# A nanobody against a Coriobacteriales glutathione S-transferase domain protein

The target was a glutathione S-transferase domain-containing protein from Coriobacteriales, and the sequence used may be just one domain of it.

Target sequence: MTLYYLPTCPHCHRVINWIEAHGLTNRFNFVDASSDSSAQEALFQASSEGSVPCLVTPEGRAIVGDTPIIEYLETQNA

Starting nanobody: EVQLVESGGGLVQAGGSLRLSCVASGIILEDYSIAWYRQPPGNERDWVATILGDTIRYADSVKGRFTVSRDNAKNTLYLQMNSLEPEDTATYYCWDNNNRIWGQGTLVTVSS

Co-folded model of the target and the binder:
């Protein structure tokens, strides 16, 4: 799974902290959306409005927002 | 404390142009995903455009007519609106995607 984030985003850190606390870090590709123009374009492809955090599932579904992402991950681990 | 303040709204004739400003404090706009939204009277807020770094994305309804730019020295985001139509009438908001902060908005009225 791919998680698009920005270093300046507290809501992104909430998701990353949840993932780390649950020992799931190696399941994710973490992309800093500000790192270069390619990463910026990838965020806009996943989230057309450029919102972070944005999780892309293996099926290509985009989930935007820290609360919806954590709820989704909880259903995957329950 | 993060604050976004929009200005430059007003009454303009159809076909006219207007430039909006969004002055930020508490953040450095260059490092954030910042968007313009608009809320037509009696409707929900609609996405207009987002800037992140040097990458800008526009809604189809405004593409080719609206231009976003950023002045990093003034920590200010601009929205240049050309070829305005009555359906562009709305309150325009600046949005910080990172902190989820709205500005207070600036009203744009486009008369036919």
């Amino acid at each position: 799974m791919t998680l698009y984030y920005l270093p300046t985003c507290p809501h992104c850190h909430r998701v990353i902290n949840w993932i780390e606390a649950h020992g799931l870090t190696n399941r994710f590709n973490f992309v800093d959306a500000s790192s270069d123009s390619s990463a910026q374009e990838a965020l806009f492809q996943a989230s057309s409005e450029g919102s972070v955090p944005c999780l892309v599932t293996p099926e290509g579904r985009a989930i935007v927002g820290d609360t919806p992402i954590i709820e989704y991950l909880e259903t995957q681990n329950a | 404390e993060v604050q976004l303040v929009e200005s430059g709204g007003g009454l303009v004739q159809a076909g006219g142009s207007l430039r909006l400003s969004c002055v930020a404090s508490g953040i450095i706009l260059e490092d954030y995903s910042i968007a313009w939204y608009r809320q037509p009277p009696g409707n929900e807020r609609d996405w207009v455009a987002t800037i992140l770094g040097d990458t800008i994305r526009y809604a189809d309804s405004v593409k080719g007519r609206f231009t976003v730019s950023r002045d990093n020295a003034k920590n200010t985001l601009y929205l240049q609106m050309n070829s305005l139509e009555p359906e562009d009438t709305a309150t325009y908001y600046c949005w910080d995607n990172n902190n989820r902060i709205w500005g207070q908005g600036t009203l744009v009225t486009v008369s036919s």

The site combined helical target residues (P10, H11, S37, Q40, E41, L43 and F44) with loop residues (L6, T8, C9, A33 and S48 through V52). The nanobody faced it with its three binding loops, CDR1, CDR2 and CDR3, and with framework residues Y37 and W47. Numbering runs sequentially along each chain and follows no antibody scheme.

Nothing was tested at the bench: all structures and effects on binding were computed. Each variant made two substitutions in the baseline, the best design up to that point, and was compared with it.

## D to S at position 31, R to S at position 57

In CDR1, the backbone of D31 hydrogen-bonded to the target's T8. In CDR2, R57 formed a salt bridge with the target's E41 and lay against its F44.

The variant was a poorer predicted binder, and the starting design remained the baseline. No reliable pose emerged, so its contacts were unknown. Serine keeps the backbone group used at 31 but lacks arginine's reach and charge, making 57 the more obvious suspect.

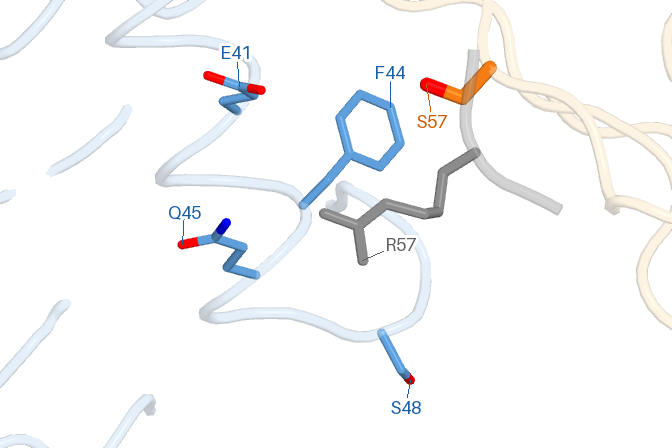
R to S at position 57 near target E41 and F44, with the old side chain in gray, the new one in orange and target residues in blue. Throughout, dashed lines are the polar contacts of just the one model drawn; the discussion ignores those that don't recur across predictions.

## L to N at position 52, R to Y at position 57

L52 of CDR2 nestled among the target's L6, A33, Q40 and F44, while R57 reached target E41 and F44.

The calculation strongly disfavored this pair and could not place the nanobody with confidence. Asparagine may have been too polar for the largely greasy patch facing 52, and tyrosine could not replace arginine's charge.

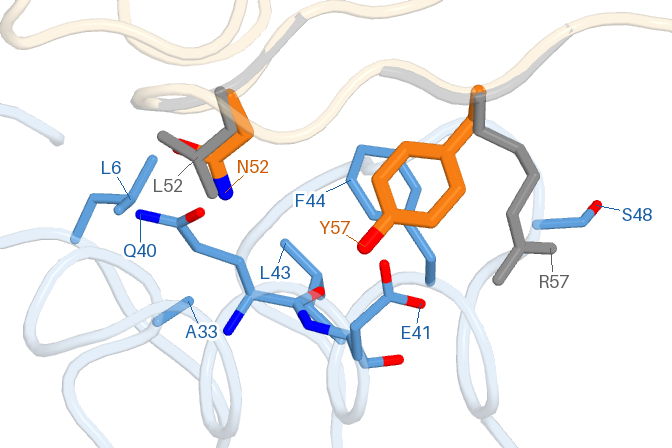
L to N at position 52 and R to Y at position 57, laid onto the baseline pose near target L6, A33, Q40, E41 and F44.

## G to Y at position 53, N to K at position 98

G53 of CDR2 only grazed the target's Q40. N98 of CDR3 hydrogen-bonded to target T8 and rested on C9.

These substitutions were predicted to impair binding severely, and the pose was uncertain. Tyrosine may have been too bulky for a spot that held glycine, or lysine too long to reproduce asparagine's hydrogen bond.

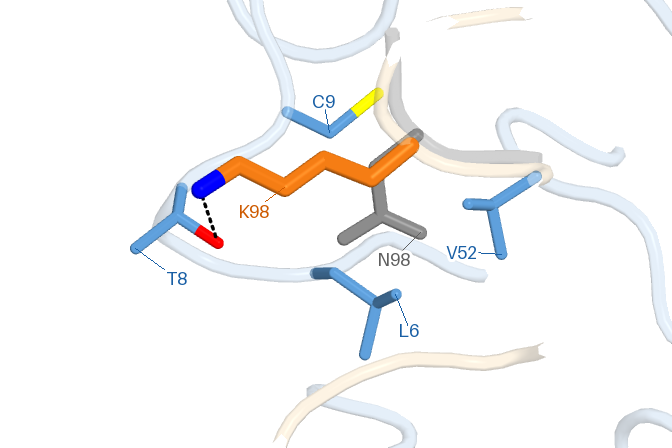
N to K at position 98, with target L6, T8, C9 and V52.

## S to Y at position 33, L to V at position 52

The binder's S33, in CDR1, hydrogen-bonded to the backbone of target G50. L52 covered the target's L6, A33, Q40 and F44.

The result was a much poorer predicted binder with no dependable pose. A serine that bonds to the opposing backbone usually sits close to it, so a tyrosine ring may not have fitted. The valine's own effect could not be separated out.

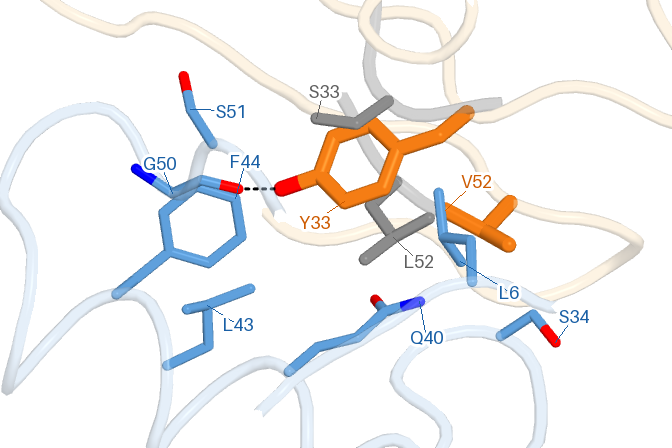
S to Y at position 33 and L to V at position 52, with target L6, Q40, F44, G50 and S51.

## D to S at position 31, N to T at position 99

D31 held target T8 through its backbone, and N99 of CDR3 brushed the target's T8, P10 and H11.

The pair was predicted to be harmful and gave no trustworthy pose. The original contacts did little to explain this. Both losing variants so far that carried serine at 31 had also changed another position, so a role for the aspartate side chain was possible but unproven.

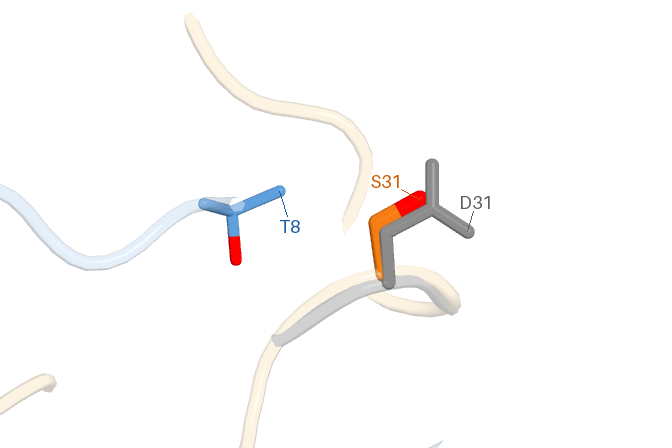
D to S at position 31, laid onto the baseline pose beside target T8.

## S to T at position 33, N to Q at position 97

Both binder residues made hydrogen bonds to one target loop, S33 to the backbone of G50 and N97 of CDR3 to S51.

Although conservative, the substitutions were disfavored by the calculation, and the binding geometry was unresolved. Each adds just one carbon, but hydrogen bonds depend on distance and angle, so even that may have disturbed the fit.

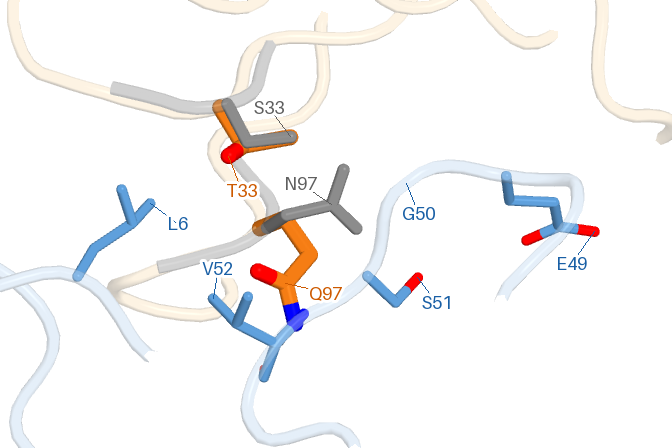
S to T at position 33 and N to Q at position 97, with target E49, G50, S51 and V52.

## L to S at position 52, R to M at position 57

L52 sat against the target's L6, A33, Q40 and F44, and R57 paired with E41 while touching F44.

A large impairment of binding was predicted, again without a credible pose. Methionine preserves much of arginine's length but none of its charge. Serine, like asparagine earlier, probably offered too little nonpolar surface at 52.

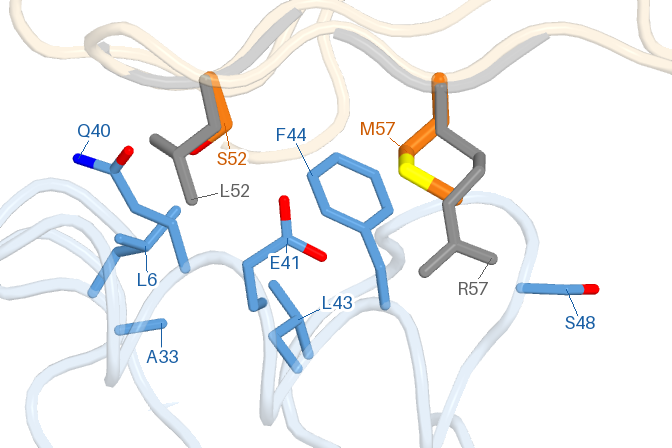
L to S at position 52 and R to M at position 57, laid onto the baseline pose near target L6, A33, Q40, E41 and F44.

## L to V at position 52, R to M at position 100

L52 contacted the target's L6, A33, Q40 and F44. R100 of CDR3 leaned on target H11 and formed a salt bridge with D66.

This variant was a far better predicted binder and became the baseline. The new valine touched only target Q40 and F44, and M100 kept the H11 contact without the salt bridge. Elsewhere, N97 gained a hydrogen bond to the backbone of the target's V52, and R57 lost its salt bridge with E41.

The smaller valine may have let the nanobody settle differently, or methionine may have suited H11 better. Neither could take sole credit. Exposed salt bridges often contribute little, because water competes for both charges, and these two appeared dispensable. Valine's success here also pointed toward tyrosine at 33 as the trouble in their earlier pairing.

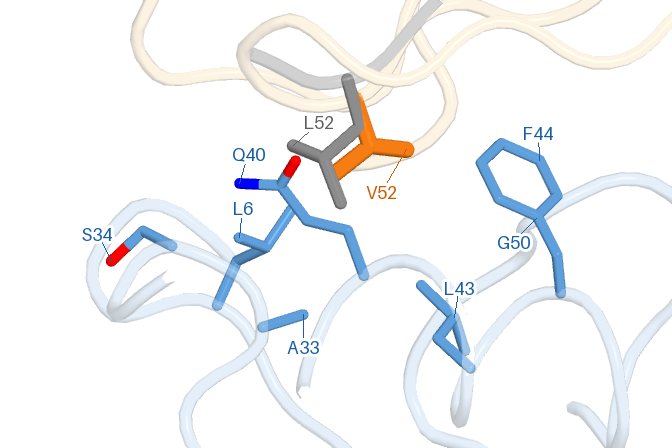
L to V at position 52, with target L6, A33, Q40 and F44.

## Y to H at position 32, G to A at position 53

Y32 of CDR1 lay on the target's T8, and G53 made only glancing contact with its Q40.

Together these were predicted to improve binding greatly, and both were carried into the new baseline. H32 only skimmed target L6 and T8, and A53 still hardly reached Q40, but D31 now packed against T8 as well as hydrogen-bonding to it.

Those small shifts did not fully explain the gain. A smaller ring might have let CDR1 fit more snugly, and alanine, being less flexible than glycine, might have steadied CDR2.

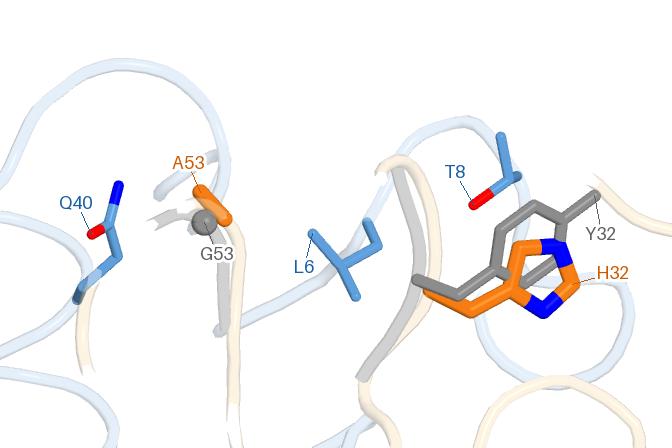
Y to H at position 32 and G to A at position 53, with target L6, T8 and Q40.

## D to Q at position 31, N to E at position 98

D31 and N98 both hydrogen-bonded to the target's T8. D31 also packed against it, while N98 touched C9.

The calculation came out heavily against this variant. Yet Q31 retained the aspartate's contacts, and E98 kept the T8 hydrogen bond while packing on target L6, T8 and C9. The contacts alone did not account for the loss. One possible cost was stripping water from a charged glutamate in a partly nonpolar niche.

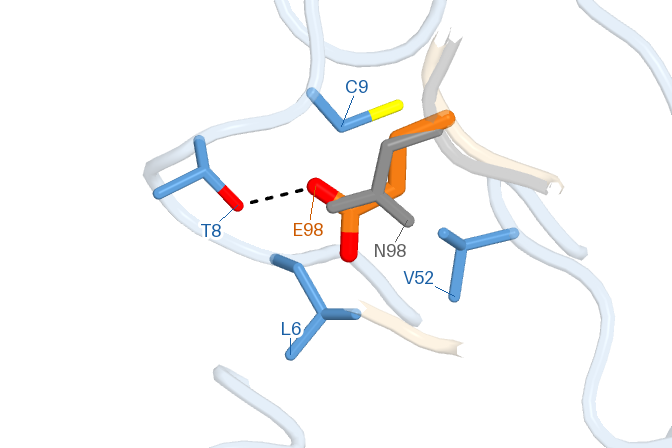
N to E at position 98, with target L6, T8, C9 and V52.

## V to T at position 52, N to L at position 98

The binder's V52 rested on target Q40 and F44, and N98 engaged T8 and C9.

The changes were predicted to be very harmful, leaving no convincing pose. Both roughly preserve shape while changing polarity. Threonine brings a hydroxyl toward the F44 ring, and leucine removes the amide that could bond to T8. Either mismatch might have sufficed.

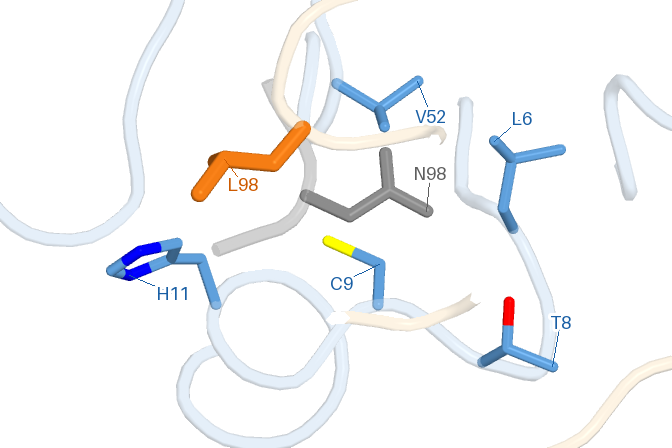
N to L at position 98, with target L6, T8, C9 and H11.

## V to M at position 52, N to I at position 99

The binder's V52 contacted target Q40 and F44, whereas N99 lay at the fringe of P10 and H11.

Predicted binding was greatly impaired. M52 extended to the target's A33, I99 lightly touched T8 and P10, and N98 gained a backbone-to-backbone hydrogen bond with C9. However, D31 lost its hold on T8, and the binder's S33 lost its bond to G50. The longer methionine, or the isoleucine, may have shifted the nanobody enough to loosen CDR1.

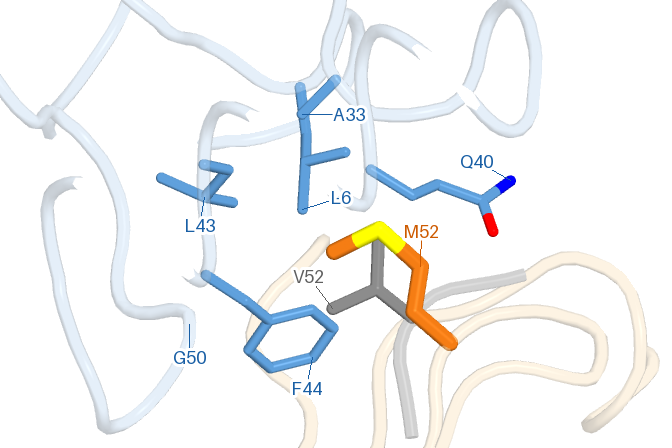
V to M at position 52, with target A33, Q40 and F44.

## A to L at position 53, R to L at position 57

A53 just reached the target's Q40. R57, now without its salt bridge, still lay against target F44.

This was a far poorer predicted binder, and its placement was unreliable. Leucine may have crowded position 53, as suspected for tyrosine, or failed to match arginine's long reach across F44.

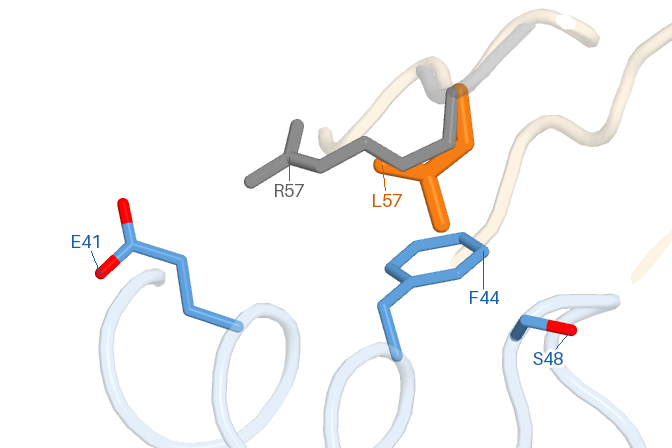
R to L at position 57, laid onto the baseline pose near target E41, F44 and S48.

## N to F at position 98, M to H at position 100

Within CDR3, N98 bonded to target T8 and touched C9, and M100 lay against H11.

The pair was strongly disfavored, with no well-defined pose in the calculation. Phenylalanine cannot make asparagine's side-chain hydrogen bond, and histidine is shorter and stiffer than either methionine or arginine. Either ring may have fitted poorly.

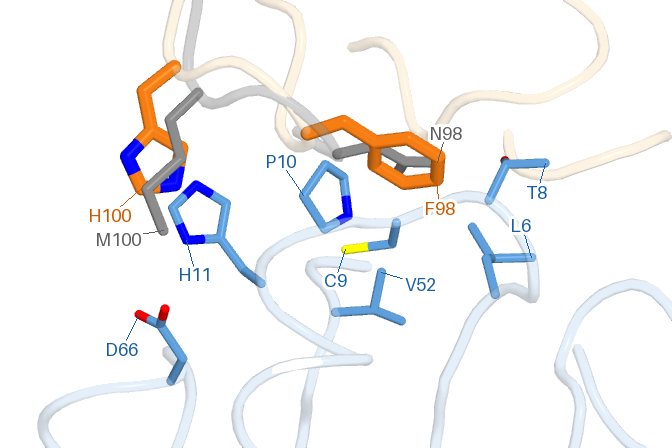
N to F at position 98 and M to H at position 100, with target T8, C9, P10 and H11.

## H to S at position 32, N to I at position 98

H32 lightly touched the target's L6 and T8, and N98 made its contacts with T8 and C9.

The substitutions were predicted to impair binding. S32 retained only a faint contact with target L6, while I98 packed on T8 and C9 without a hydrogen bond. That missing bond was a plausible contributor, although the earlier glutamate variant had kept it and still lost.

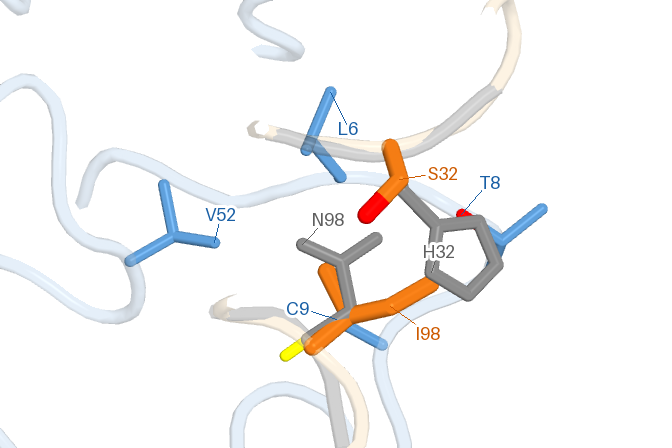
H to S at position 32 and N to I at position 98, with target L6, T8 and C9.

## H to T at position 32, R to Y at position 57

H32 sat at the edge of target L6 and T8, and R57 packed against F44.

This combination was predicted to be highly harmful, and no secure pose was found. Threonine may have left a gap where histidine's ring had been, or tyrosine may have been too rigid to follow arginine's path over F44.

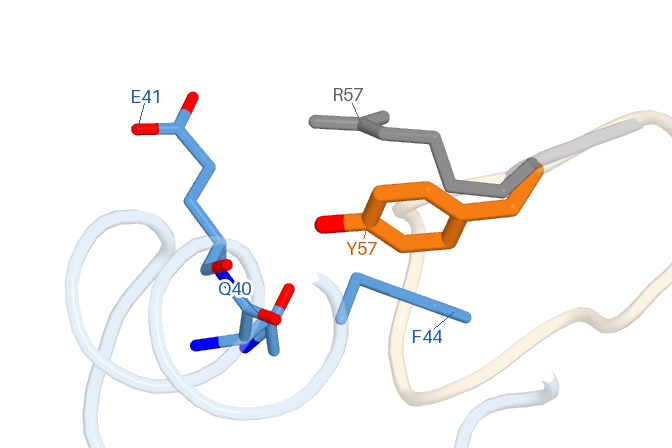
R to Y at position 57, laid onto the baseline pose near target Q40, E41 and F44.

## The final design

The best design carried Y to H at position 32, L to V at position 52, G to A at position 53 and R to M at position 100. It was a far better predicted binder than the starting nanobody, and its interface was modelled with confidence.

Final sequence: EVQLVESGGGLVQAGGSLRLSCVASGIILEDHSIAWYRQPPGNERDWVATIVADTIRYADSVKGRFTVSRDNAKNTLYLQMNSLEPEDTATYYCWDNNNMIWGQGTLVTVSS

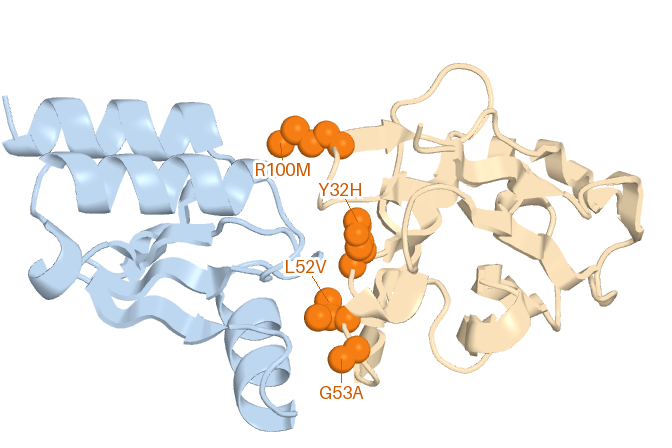
The whole final complex, with the target in pale blue, the binder in pale orange and side chains that differ from the start as orange spheres.

## What this target wants from a binder

Around the target's Q40 and F44, the predictions favored a compact nonpolar valine at binder position 52, with T50, T55 and R57 also covering F44 and T55 hydrogen-bonding to Q40. Every variant that replaced R57 lost, even after its salt bridge had gone.

Along the target loop from E49 to V52, the favored design used short polar side chains to reach the backbone: binder T50 to E49, S33 to G50 and N97 to V52. Framework Y37 and W47 flanked target E49, though these two, like T50 and T55, were never varied.

At the target's T8, C9 and H11, the predictions favored the backbone hydrogen bond from D31, a small neutral amide at 98 and a flexible methionine at 100. Histidine at 32 and alanine at 53 were favored together despite little direct contact.

The predictions argued against polar or longer residues at 52, added bulk at 33, anything large at 53, and charged or hydrophobic replacements at 98. Because substitutions always came in pairs, these preferences remain inferences. Overall, the calculation favored close fit and well-placed hydrogen bonds over extra contacts or salt bridges.